The target is the bacterial small ribosomal subunit protein bS16.

Target sequence: MALRIRLQRHGSVHNPMYRVVVAESTASRDGKFVENLGLYNPRPRGKDVATQINLERADYWLGVGALPTDTVKSVLKKARASQAK

Starting minibinder sequence: DKELNKKIIKKLEQLLEKVYDVLDLLEDNTGEARKKMEEAFNEFIDILKDVKNKKVKKKYKEMKEAYKKNGGNIADFILYFIPEIYDVVEILQ

All structures and binding effects described here are computed predictions, not measurements.

## Step 1: Positions 27 and 83

The starting design, the first parent, receives E27W and P83A. Binder Glu27 hydrogen-bonds to the target's Leu7 backbone, Thr69 and Thr71, while Pro83 rests against target Pro44. With both mutations in place, predicted engagement is far worse, and the parent stays. No reliable pose emerges, but tryptophan probably cannot reproduce glutamate's hydrogen bonds.

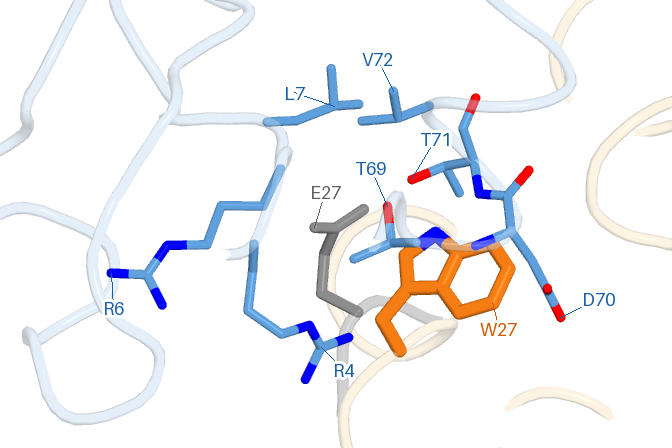
E27W overlaid on the parent's pose near target Leu7, Thr69 and Thr71, with the old side chain gray, the new one orange and target residues blue. Here and below, any dashes link polar atoms that lie close in one sampled model; some don't hold up in repeat predictions, and the text doesn't count them.

## Step 2: Positions 20, 27, 82 and 83

Y20F alters a ring touching target Pro16, Tyr18 and Pro42, and E27Q revisits the threonine site. I82M and P83E change residues against target Pro42 and Pro44, respectively. Against the parent, this set likely wins on predicted binding, and it becomes the new parent.

Binder Phe20 lies against target Arg9, Val13 and Tyr18, Gln27 keeps glutamate's hydrogen bonds, and Met82 still meets target Pro42. Binder Glu83 gains a hydrogen bond to target Tyr40 and a salt bridge to Lys78, while Glu13, Leu16 and Glu17 gather around target Val13. These additions plausibly help, though no mutation can be credited alone.

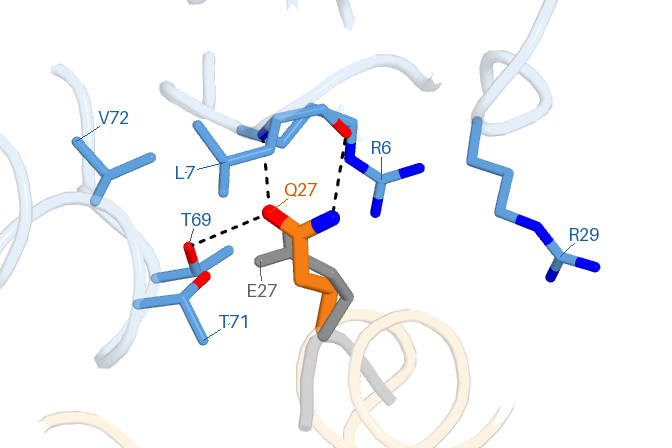
E27Q beside target Arg6, Leu7, Thr69 and Thr71.

## Step 3: Positions 27, 28, 79 and 82

Q27D shortens the hydrogen-bonding glutamine, and D28E lengthens the partner of target Arg29. L79T replaces a leucine touching target Tyr40, Ser74 and Val75, and M82F changes the Pro42 contact. In the prediction, the combination appears to compromise binding severely and is dropped.

Binder Asp27 hydrogen-bonds only to target Thr71, and Thr79 trades leucine's contacts for target Lys78. The other two keep their partners, so lost reach at 27 and 79 is the likelier problem.

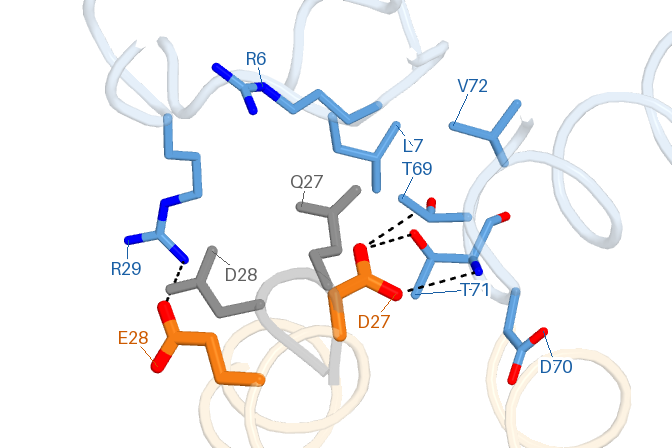
Q27D and D28E with target Leu7, Arg29, Thr69 and Thr71.

## Step 4: Positions 17, 76, 79 and 86

E17D changes a contact with target Val13, D76N the partner of target Ser74 and Lys77, and L79I the leucine on target Tyr40. Y86K removes a tyrosine that hydrogen-bonds to the target's Val13 backbone and touches Pro16, Pro42 and Arg43. The predicted verdict is a large loss, and the parent stands. Without a dependable pose, contacts cannot explain the result.

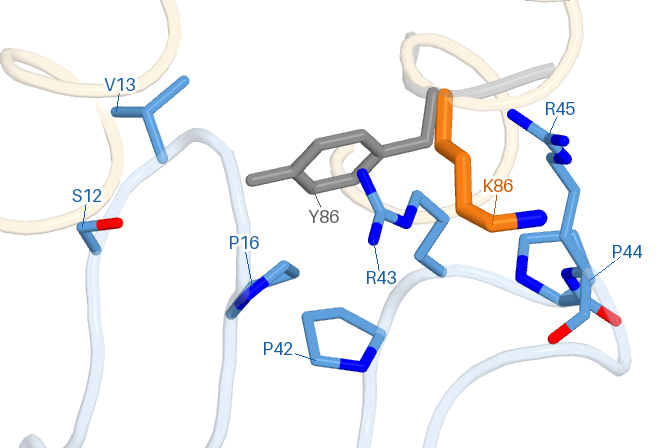
Y86K overlaid on the parent's pose near target Val13, Pro16 and Arg43.

## Step 5: Positions 21, 28, 75 and 76

D21G and D28G replace the partners of target Arg9 and Arg29. A75G removes a methyl against target Asp70 and Thr71, and D76F replaces the acid paired with target Lys77. Together they push predicted binding downward and are discarded.

The glycines make little contact, and binder Phe76 merely leans on target Ser74. Lost salt bridges probably matter, and glycine may also loosen the helices.

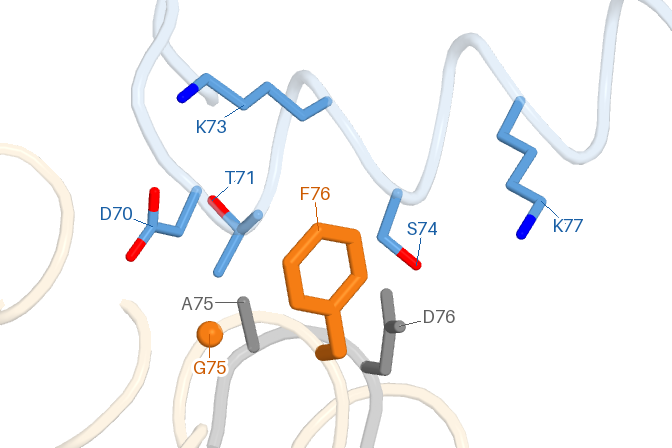
A75G and D76F beside target Asp70, Thr71, Ser74 and Lys77.

## Step 6: Positions 13 and 76

E13R reverses a charge beside target Val13, and D76N neutralizes the partner of target Ser74 and Lys77. Judged against the parent, the pair confers greatly diminished predicted binding and is not kept.

Binder Arg13 shifts to target His14, while Asn76 keeps its hydrogen bond but loses the salt bridge. Both mutations make the binder less negative, which probably suits this arginine- and lysine-rich surface poorly.

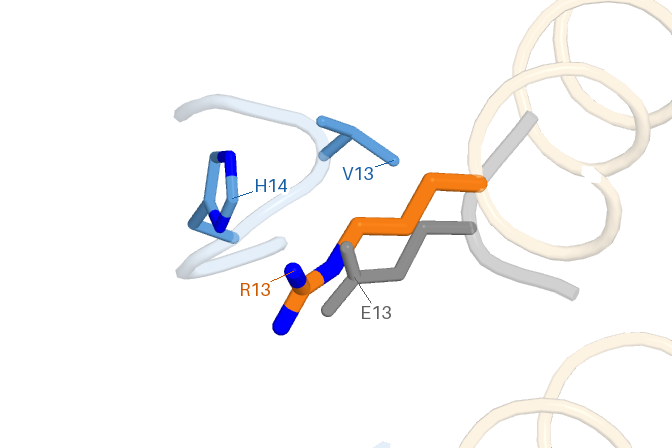
E13R next to target Val13 and His14.

## Step 7: Positions 27 and 75

Q27T shortens the side chain reaching the target's Leu7 backbone, and A75E replaces the alanine against target Asp70 and Thr71. With these in place, modelled engagement is far worse, so the parent remains. The pose is uncertain. Threonine may be too short, and glutamate may be crowded or repelled by target Asp70.

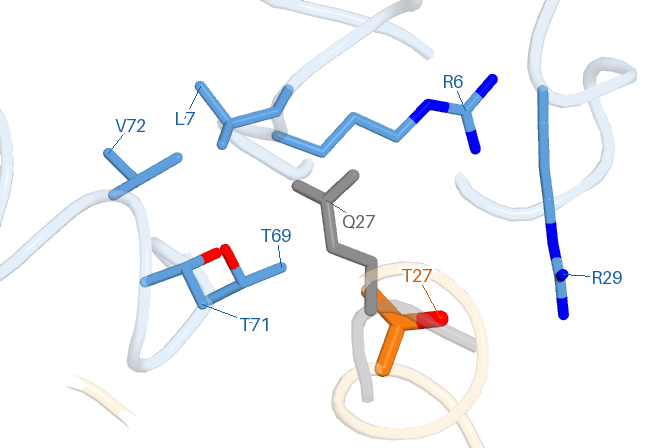
Q27T with target Leu7, Thr69 and Thr71.

## Step 8: Positions 13 and 36

E13Y puts a ring where glutamate touches target Val13, and K36E changes a second-helix residue with no stable target contact. Against the parent, the pair likely wins on computed binding, and both mutations carry forward.

Binder Tyr13 covers target Val13 and His14 and hydrogen-bonds to Arg43, while Met82 picks up target Tyr40. A ring spanning two target loops is an appealing explanation, although the added negative charge at 36 could help from a distance.

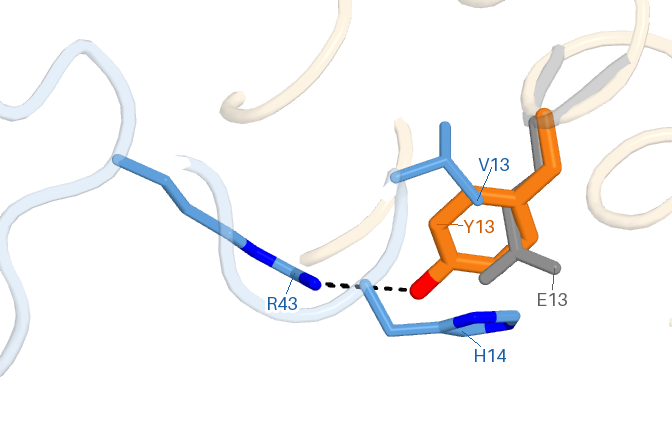
E13Y among target Val13, His14 and Arg43.

## Step 9: Positions 13 and 86

Y13Q removes that ring, and Y86F takes the hydroxyl from the tyrosine bonded to the target's Val13 backbone. These mutations appear to compromise predicted binding heavily, and neither is retained.

Binder Gln13 only grazes the target, and Phe86 loses the hydrogen bond, settling against target Arg43 and Pro44. Some first-helix packing disappears too, suggesting that one or both tyrosines help seat the binder.

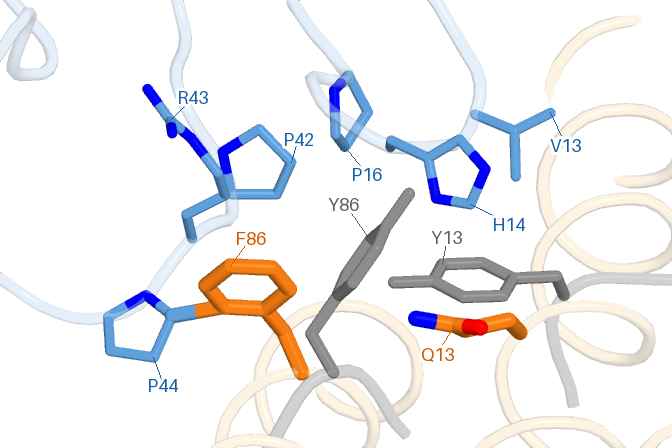
Y86F and Y13Q near target Val13, His14, Arg43 and Pro44.

## Step 10: Positions 17, 28, 83 and 90

E17A, D28S, E83H and E90D all alter salt-bridging acids. Their target partners are Arg9 for 17, Arg6 and Arg29 for 28, Lys78 for 83, and Arg43 for 90. The computed verdict is a large loss, leaving the parent unchanged.

Only binder Asp90 keeps its bridge. His83 also gives up target Tyr40 and moves to Pro44. Removing several charge pairs at once is the probable cost.

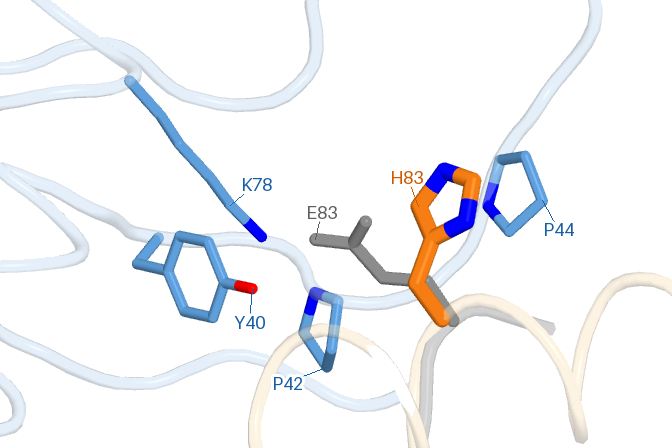
E83H with target Tyr40, Pro42, Pro44 and Lys78.

## Step 11: Positions 13, 17, 27 and 76

Y13I and E17K replace neighbors of target Val13 that also engage Arg43 and Arg9, respectively. Q27G deletes the side chain at the threonine site, and D76T replaces the partner of target Lys77. The set pushes predicted binding sharply downward and is dropped. No trustworthy pose results, perhaps because so many polar anchors go together.

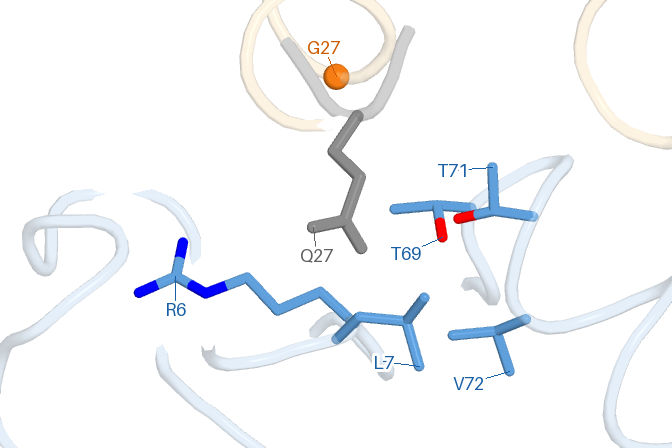
Q27G beside target Leu7, Thr69 and Thr71.

## Step 12: Positions 1, 23, 82 and 90

D1S changes a terminal residue without lasting contacts, and L23V trims a leucine touching target Leu7, Tyr18 and Thr71. M82I restores isoleucine beside target Tyr40 and Pro42, and E90D shortens the partner of target Arg43. Judged against the parent, these confer improved predicted binding, giving a new parent.

Binder Val23 keeps only target Tyr18, Ile82 keeps target Pro42, and Asp90 holds its bridge. Binder Leu79 loses target Ser74 and Val75. Packing shrinks, so the contacts do not explain the gain.

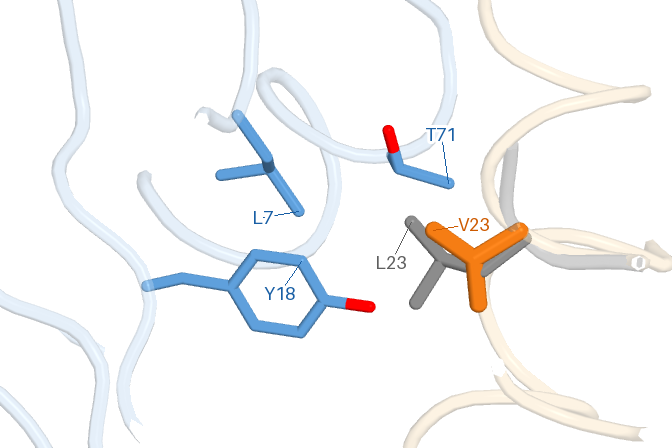
L23V near target Leu7, Tyr18 and Thr71.

## Step 13: Positions 27 and 83

Q27F and E83I put hydrophobic side chains where the binder bonds to the target's threonines and to its Tyr40 and Lys78. With both in place, predicted engagement is far worse, and the parent stays. The binder finds no convincing placement, plausibly because neither side chain can hydrogen-bond.

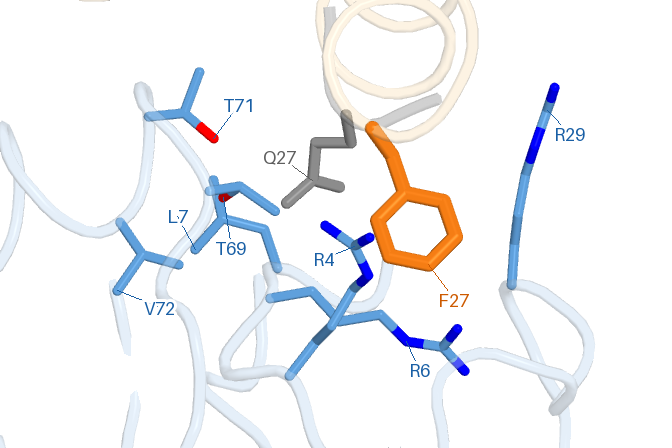
Q27F with target Arg6, Leu7, Thr69 and Thr71.

## Step 14: Positions 16 and 83

L16G removes a leucine resting on target Val13, and E83D shortens the acid reaching target Tyr40 and Lys78. Against the parent, the pair likely loses heavily on modelled binding and is set aside.

Binder Gly16 makes no lasting contact, and Asp83 just brushes target Pro42 and Arg43. Binder Tyr13 and Asp76 also lose their links to target Arg43 and Lys77. Charge without reach seems insufficient at 83, though the glycine may share the blame.

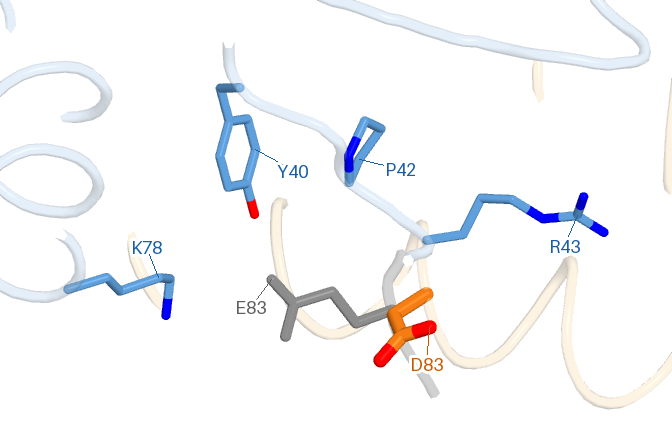
E83D among target Tyr40, Pro42, Arg43 and Lys78.

## Step 15: Positions 17, 22, 44 and 84

E17D shortens a residue on target Val13, while V22T, F44Y and E84H change residues without persistent target contacts. In the prediction, the set appears neutral, and the parent is retained. Binder Asp17 still touches target Val13 and the others remain uninvolved, which probably explains the tie.

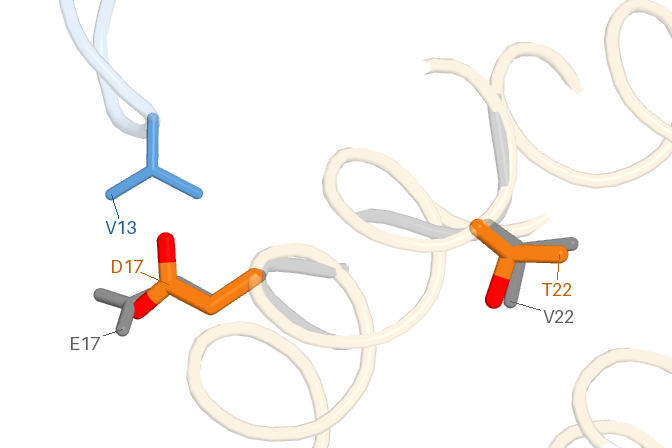
E17D and V22T with target Val13.

## Step 16: Positions 13, 17, 79 and 89

Y13E and E17D alter contacts with target Val13, L79F enlarges the leucine on target Tyr40, and V89I changes a residue grazing target Arg43. The predicted verdict is a loss, and the parent stands.

Binder Phe79 adds target Leu7, Thr71, Ser74 and Val75, but Glu13 and Asp17 hardly reach the target, and Glu83 loses its salt bridge. The larger ring may displace its neighbors, or losing Tyr13 may outweigh the extra packing.

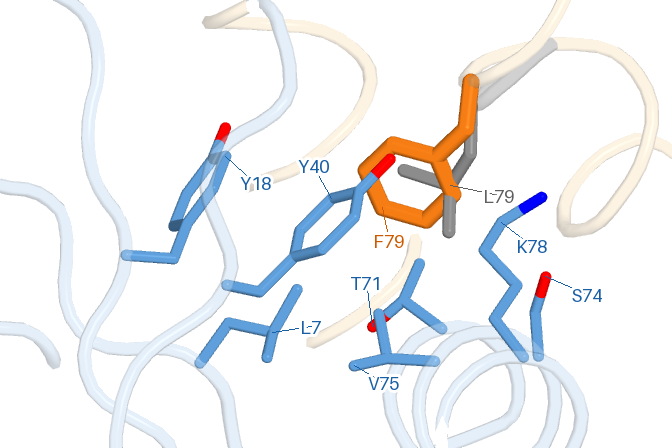
L79F against target Leu7, Tyr40, Thr71, Ser74 and Val75.

## What the predictions favor

The best design comes from step 12 and is predicted to bind far better than the start, with a confidently modelled interface. It carries D1S, E13Y, Y20F, L23V, E27Q, K36E, P83E and E90D.

Final sequence: SKELNKKIIKKLYQLLEKVFDVVDLLQDNTGEARKEMEEAFNEFIDILKDVKNKKVKKKYKEMKEAYKKNGGNIADFILYFIEEIYDVVDILQ

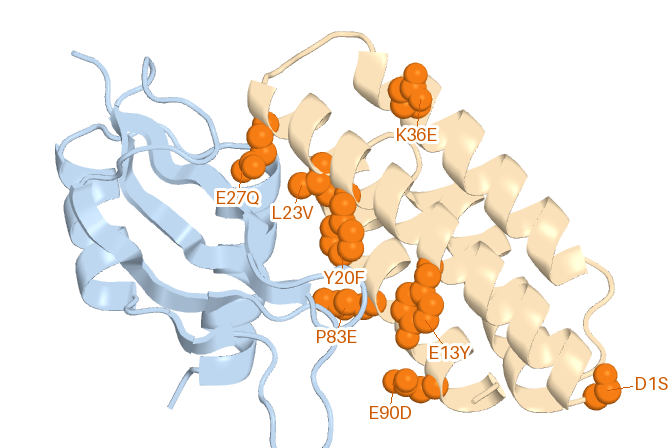
The final complex, with the target pale blue, the binder pale orange and side chains that differ from the start as orange spheres.

Because mutations always come in groups, single-position preferences are inferences. The binder's first and fourth helices carry the interface. The predictions favor a long polar side chain at 27, such as glutamine, to reach the target's Leu7 backbone, Thr69 and Thr71, and glutamate at 83 to reach target Tyr40 and Lys78. They favor tyrosines at 13 and 86, combining packing with hydrogen bonds, and acids at 21, 24, 28, 76 and 90 opposite the target's basic residues. Binder Leu16, Phe20, Val23, Leu26, Ala75, Leu79 and Ile82 supply the nonpolar packing.

They disfavor short or aromatic residues at 27, removing interface acids and replacing contact residues with glycine. Extra bulk is not favored when it comes with the loss of polar anchors.